User: The target is a phosphopantetheine-binding protein from Actinomycetes: MTAFEAVRSSLLEVVPEVDPAQVVPGRALAELGCTSIDRAEIVMLAMERLGLDVPVAEFGGLDDIDAIVGLLARHG

The starting binder is a nanobody, numbered sequentially along its chain: QLQLVESGGGLVQAGGSLRLSCTASGSMGAAGWFRQGPGKEREFVAVIRRDDGKAYYVDSVKGRFTISRDNAKNTLYLQMNSLKSEDTAVYYCAARDVNEVGKEYWGKGTRVTVSS

Structure prediction before any mutation:
Amino acid sequence: MTAFEAVRSSLLEVVPEVDPAQVVPGRALAELGCTSIDRAEIVMLAMERLGLDVPVAEFGGLDDIDAIVGLLARHG
Amino acid sequence: QLQLVESGGGLVQAGGSLRLSCTASGSMGAAGWFRQGPGKEREFVAVIRRDDGKAYYVDSVKGRFTISRDNAKNTLYLQMNSLKSEDTAVYYCAARDVNEVGKEYWGKGTRVTVSS
């Protein structure tokens, strides 16, 4: 499972109202209707699915799918 | 519009315990706790899913804090054990309304002070 696949699947599970076609690299989570709470859940679920244990603080300030995926991929 | 009210904060000695409550005016979707320590930015503490109750925690509180929810009472809890001075902060409850995408609501916070 790639980092992008983990983030995308987690996002769609956490916010099922999101149009799957809109979950693309470069898209901001806020543009998809993700709140601060959703972002935390998405990141934690994605890490669980990848078997990663990245300190949550490292995700601070990361606002879009590319940034989150990039951080997860560097730890994978 | 969801209204959230935290309670249960206070002064506690290191090693002690506190239980925070957050009562919502309606049904909560995803809900969680955040905190802001003196001179620090707000940080994530814990989140709990509505549907299956699965919980996630920041690393610094794993094994010490337990988040839970009672959907029938529209209430979110945070059990804080083995408190450390580093846990001193204003604790904020945050939640989505179950019916609103893209909107989150916050309480005013409850202060927790851990003395050595």

Model: Every structure and binding verdict here comes from prediction, not measurement.

User: What does swapping the binder's Y to N at position 56 do?

Model: It is predicted to weaken binding. Y56 lies against the target's helical M44 and L45 and hydrogen-bonds to its E48. The shorter N56 reaches only M44, which suggests this patch needs a larger side chain. The starting design remains the current lead.

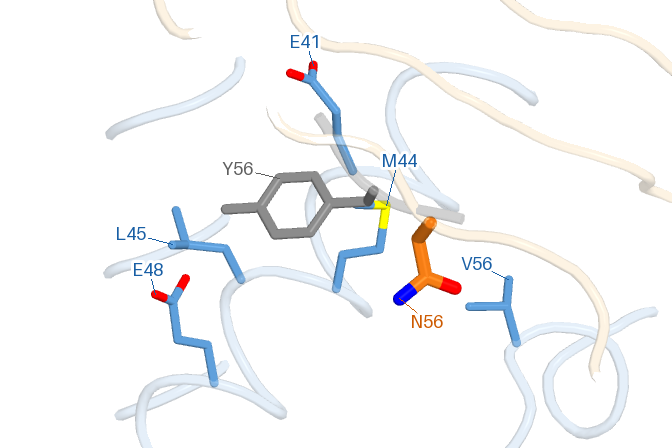
Y to N at position 56, with the old side chain gray, the new one orange, and target E41, M44, L45, E48 and V56 blue. Here and below, any dashes link polar atoms that lie close in one sampled model; the text follows the consensus of the predictions, so the two can differ.

User: How about Y to F at position 56 with V to I at position 101?

Model: The pair ranks higher and becomes the current lead. F56 keeps the ring against target M44 and L45, trading the E48 hydrogen bond for packing. I101 adds target V15 to its contacts with E17 and G33. Better nonpolar packing may explain the gain, but neither swap can take the credit alone.

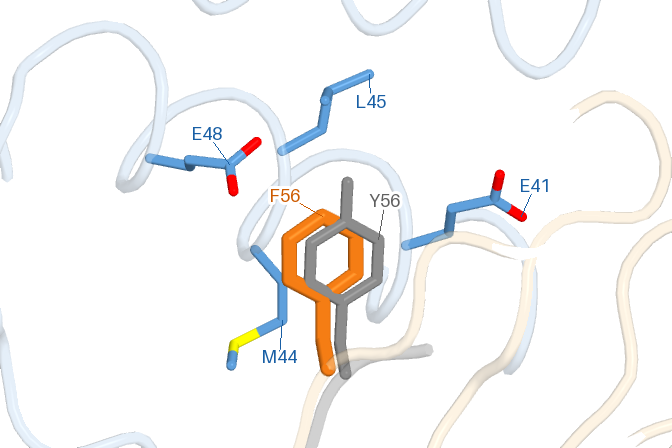
Y to F at position 56, beside target E41, M44, L45 and E48.

User: And F to Y at position 56, R to E at position 96 and I to V at position 101?

Model: Together they are predicted to be harmless, ranking about level, so the current lead stays. Y56 regains its hydrogen bond to target E48, while V101 keeps only target E17. E96 gives up salt bridges to target E17 and D38 and puts like charge near D38, but hydrogen-bonds to target T35. Gains and losses may cancel.

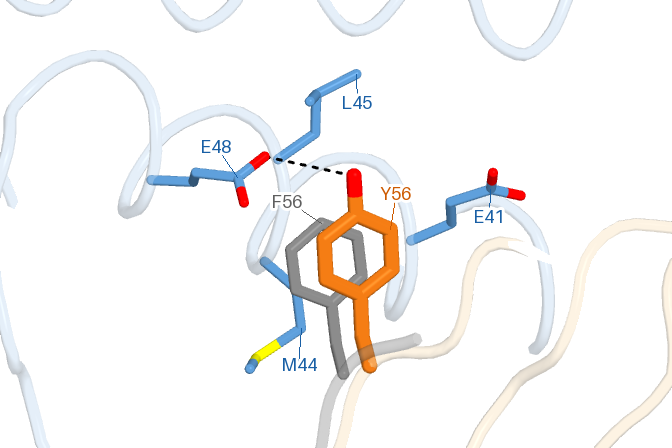
F to Y at position 56, near target E41, M44, L45 and E48.

User: What happens with D to L at position 97?

Model: The modelled interaction gets stronger, and L97 is carried forward. Neither residue makes steady contact with the target, so the effect is presumably indirect. Binder R96 now packs against target D38, and binder E104 shifts its packing from target S36 to I37, but these changes offer no clear explanation.

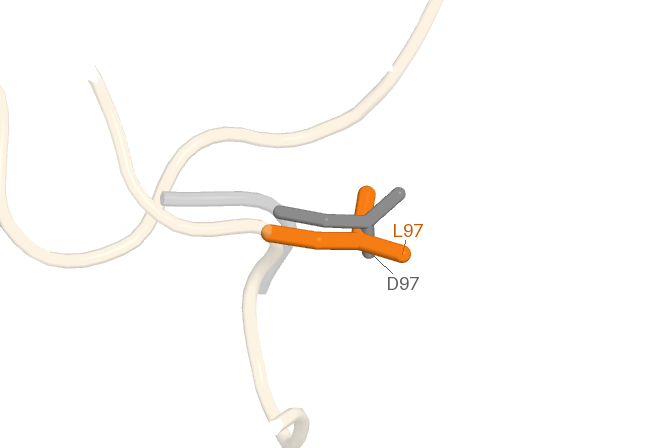
D to L at position 97, with no target residue close enough to show.

User: The next step combines A to S at position 55, R to H at position 96 and V to E at position 98. How does it fare?

Model: It is predicted to strengthen binding, and all three swaps enter the current lead. R96 forms a salt bridge with target D38 and a hydrogen bond to the V14 backbone. H96 instead hydrogen-bonds to target T35 and rests against T35 and I37. Positions 55 and 98 have no steady target contact before or after, though they may contribute indirectly.

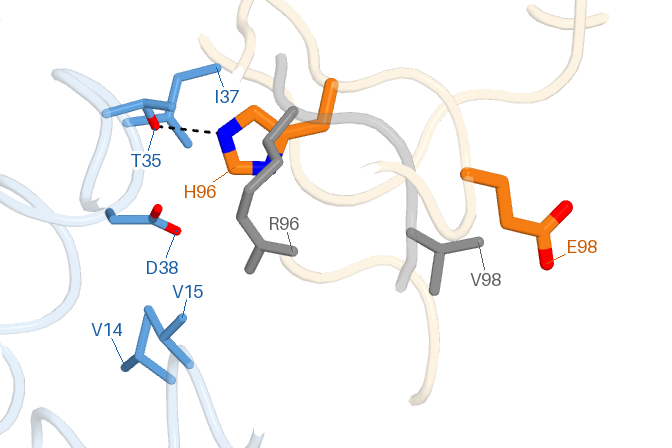
R to H at position 96 and V to E at position 98, with target V14, V15, T35, I37 and D38.

User: What about A to M at position 94?

Model: That ranks far lower and is dropped. A94 sits against target I37. M94 also reaches target S36, and binder F34 and V47 gain contact with I37. Despite the added contacts, the long side chain probably crowds a closely fitting spot.

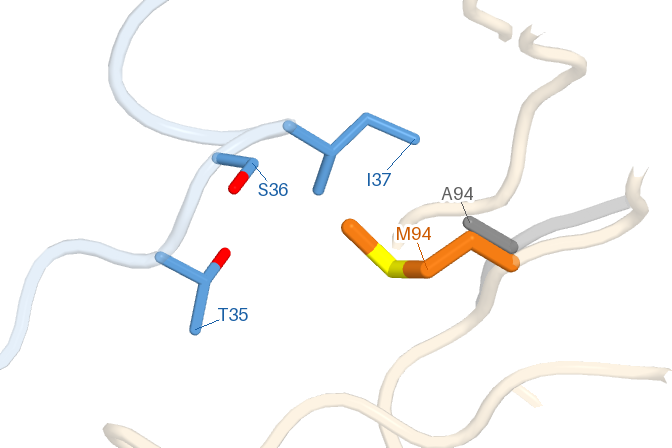
A to M at position 94, beside target T35, S36 and I37.

User: And K to R at position 54 with H to R at position 96?

Model: The modelled interaction gets weaker, so neither is kept. R54 preserves the salt bridge to target E48 and adds packing there. R96 leaves target T35 and I37 for the D38 salt bridge and V14 backbone, while binder V58 loses target V56. The added charge pairing apparently does not make up for what is lost.

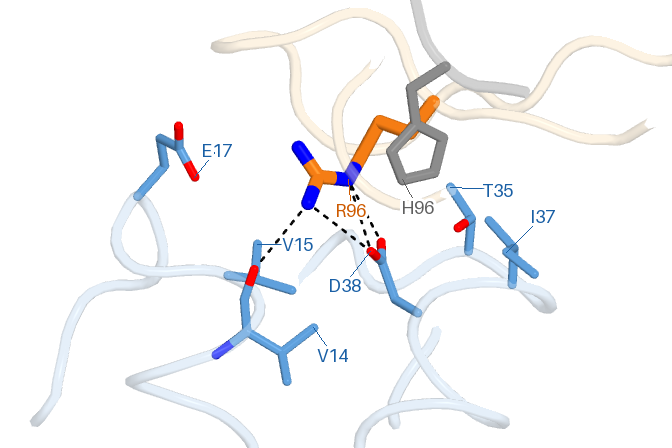
H to R at position 96, with target V14, V15, E17, T35, I37 and D38.

User: What comes of A to W at position 30 with A to S at position 94?

Model: This step is predicted to be very harmful, and the current lead stands. Beforehand, A30 only grazes target I37 and E41, and A94 rests on I37. The variant cannot be placed reliably on the target, so its contacts are unknown. Tryptophan's bulk or serine's polarity could be responsible.

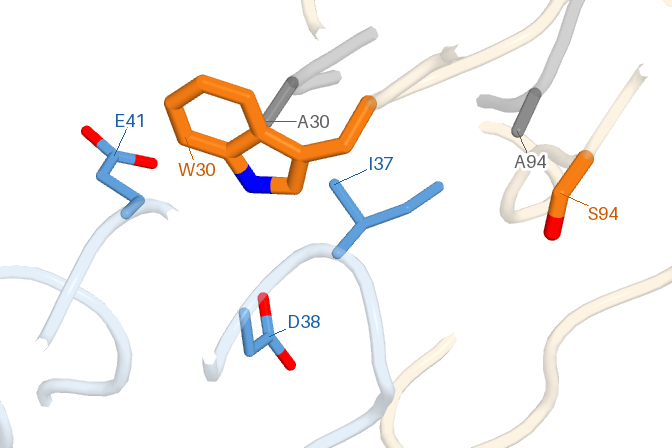
A to W at position 30 and A to S at position 94, with target I37, D38 and E41.

User: How does A to V at position 31 do?

Model: It ranks far below the current lead and is set aside. Both residues merely brush target I37. The binder even gains contacts elsewhere, including a hydrogen bond from H96 to target D38, so the contacts do not explain the drop.

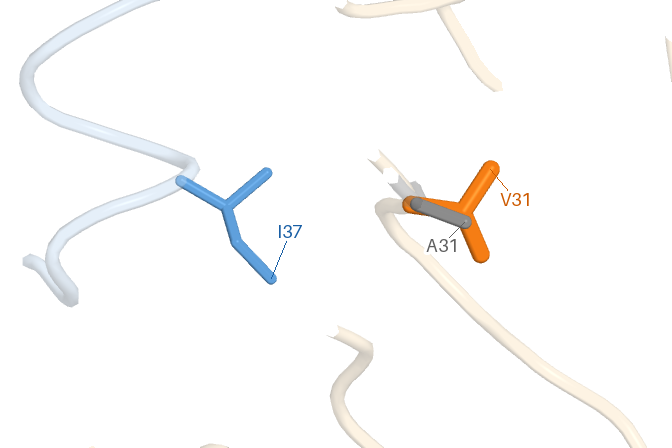
A to V at position 31, near target I37.

User: What does F to Y at position 56 do alone?

Model: It is predicted to weaken binding greatly, so F56 stays. Y56 keeps target M44 and L45 and hydrogen-bonds to E48, but loses packing against E41. The hydroxyl may shift the ring or be costly to bury. The earlier combination containing this swap ranks level, so the penalty may depend on the rest of the binder.

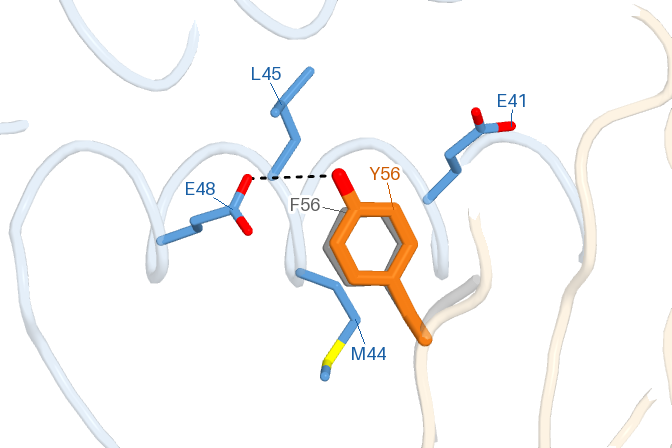
F to Y at position 56, alongside target E41, M44, L45 and E48.

User: And F to Y at position 56 with H to K at position 96 and I to V at position 101?

Model: The modelled interaction gets much weaker, and none is retained. Y56 hydrogen-bonds to target E48 but loses E41 and L45. K96 exchanges target T35 and I37 for a D38 salt bridge, while V101 still touches target E17. Tyrosine alone already ranks far lower, so lysine's share is unclear.

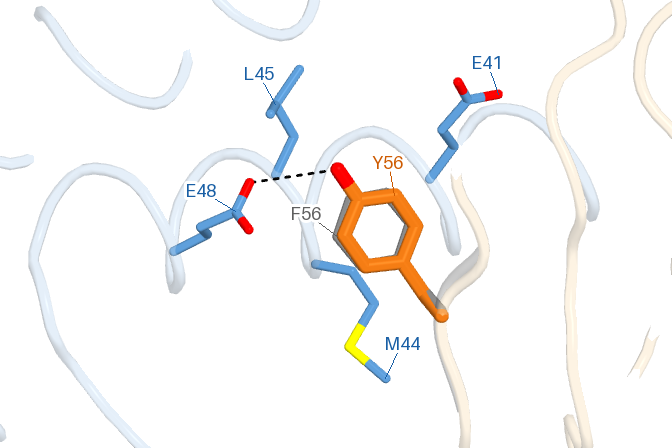
F to Y at position 56, shown with target E41, M44, L45 and E48.

User: What about A to K at position 95 with E to Q at position 104?

Model: The pair ranks far lower and is discarded. K95, like alanine, only skims target I37. Q104 keeps the hydrogen bonds to the backbone of target S36 and I37, but trades the one to the S36 side chain for one to T35. Losing the negative charge at the start of this helix may matter, as may lysine's bulk.

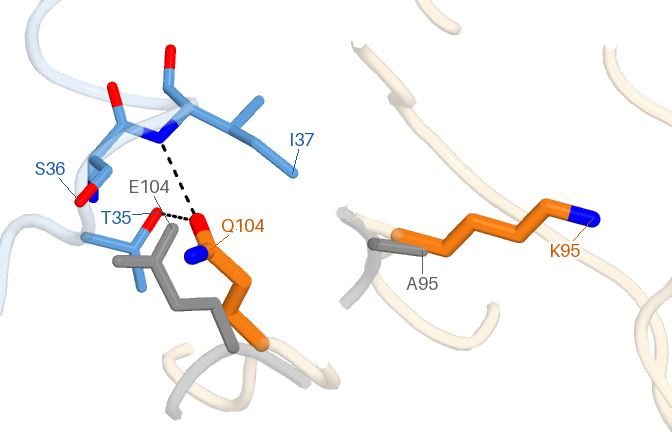
E to Q at position 104 and A to K at position 95, with target T35, S36 and I37.

User: And I to V at position 101 by itself?

Model: It is predicted to be harmless, with no clear gain, so I101 stays. Both side chains lie against target E17, and the extra carbon seems dispensable here. That points toward F56 as the source of their earlier joint gain, although the background differs.

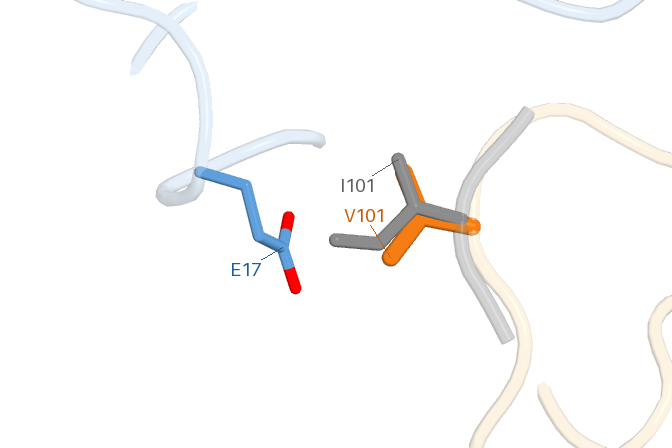
I to V at position 101, beside target E17.

User: What follows from R to Q at position 49 with A to S at positions 94 and 95?

Model: The combination is predicted to weaken binding sharply and is not kept. Q49 replaces salt bridges to target E13 and E41 with a hydrogen bond to E41. S94 still meets target I37, S95 has no steady contact, and binder H96 loses target T35 and I37. Both lost charge and added polarity are plausible causes.

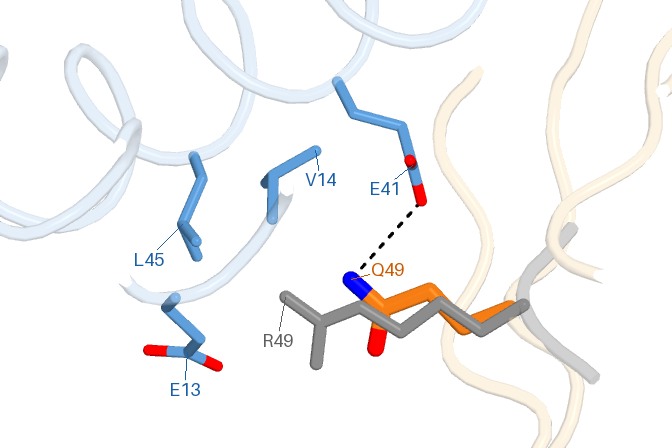
R to Q at position 49, with target E13, V14, E41 and L45.

User: How about A to V at position 95?

Model: The design ranks far lower, so A95 stays. Either residue makes only glancing contact with target I37, and binder E104 actually gains contacts with target T35 and I37. The contacts leave the result unexplained, though a branched side chain might disturb the base of the binder's loop.

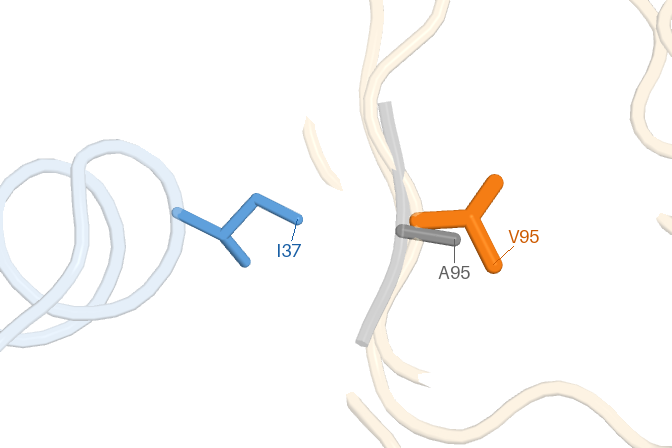
A to V at position 95, near target I37.

User: And R to H at position 49 with F to N at position 56?

Model: This step is predicted to be very harmful, leaving the current lead unchanged. H49 touches and hydrogen-bonds to target E41, but the salt bridges to E13 and E41 vanish. N56 keeps target M44 while losing E41 and L45. Both swaps probably loosen the hold on this helix, in unknown shares.

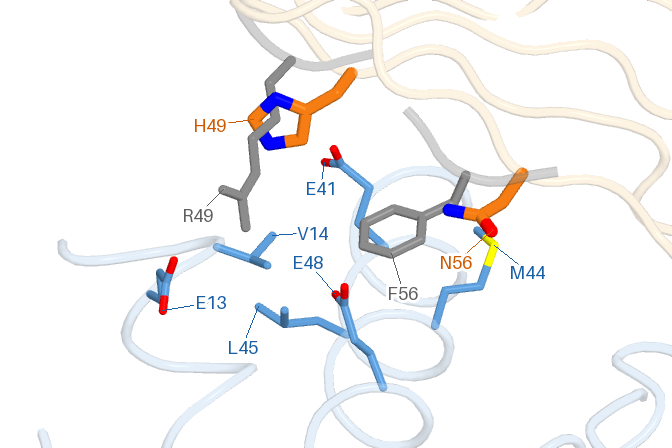
R to H at position 49 and F to N at position 56, with target E13, V14, E41, M44, L45 and E48.

User: Which design ranks best overall, and what does this target want?

Model: The design carrying S55, F56, H96, L97, E98 and I101 ranks far above the start, with a confidently predicted interface: QLQLVESGGGLVQAGGSLRLSCTASGSMGAAGWFRQGPGKEREFVAVIRRDDGKSFYVDSVKGRFTISRDNAKNTLYLQMNSLKSEDTAVYYCAAHLENEIGKEYWGKGTRVTVSS

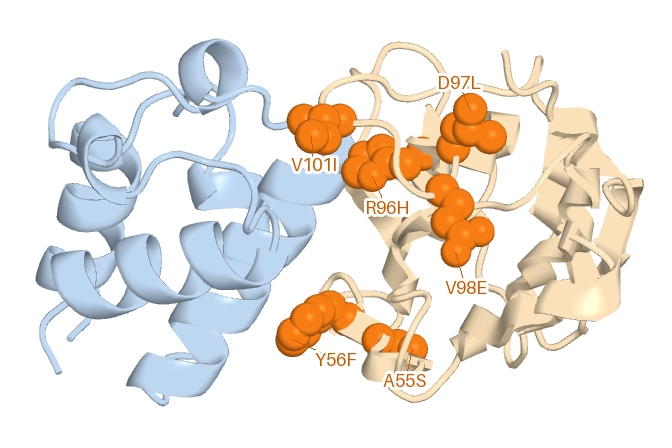
The whole final complex, with the target pale blue, the binder pale orange and side chains that differ from the start as orange spheres.

The predictions favor a nonpolar aromatic ring at binder position 56, against target E41, M44 and L45. Positive side chains flank it, with R49 pairing with target E13 and E41, and K54 with target E48. Around target T35, S36 and I37, the favored design packs and hydrogen-bonds through H96 and E104. The evidence for positions 49, 54, 96 and 104 comes only from contacts and combined swaps.

The predictions also favor small alanines at binder positions 31, 94 and 95 and leucine over aspartate at 97, while 101 accepts valine or isoleucine. They disfavor enlarging those alanines near target I37, putting asparagine or, in the final design, tyrosine at 56, and combinations that remove the charge of R49 or E104.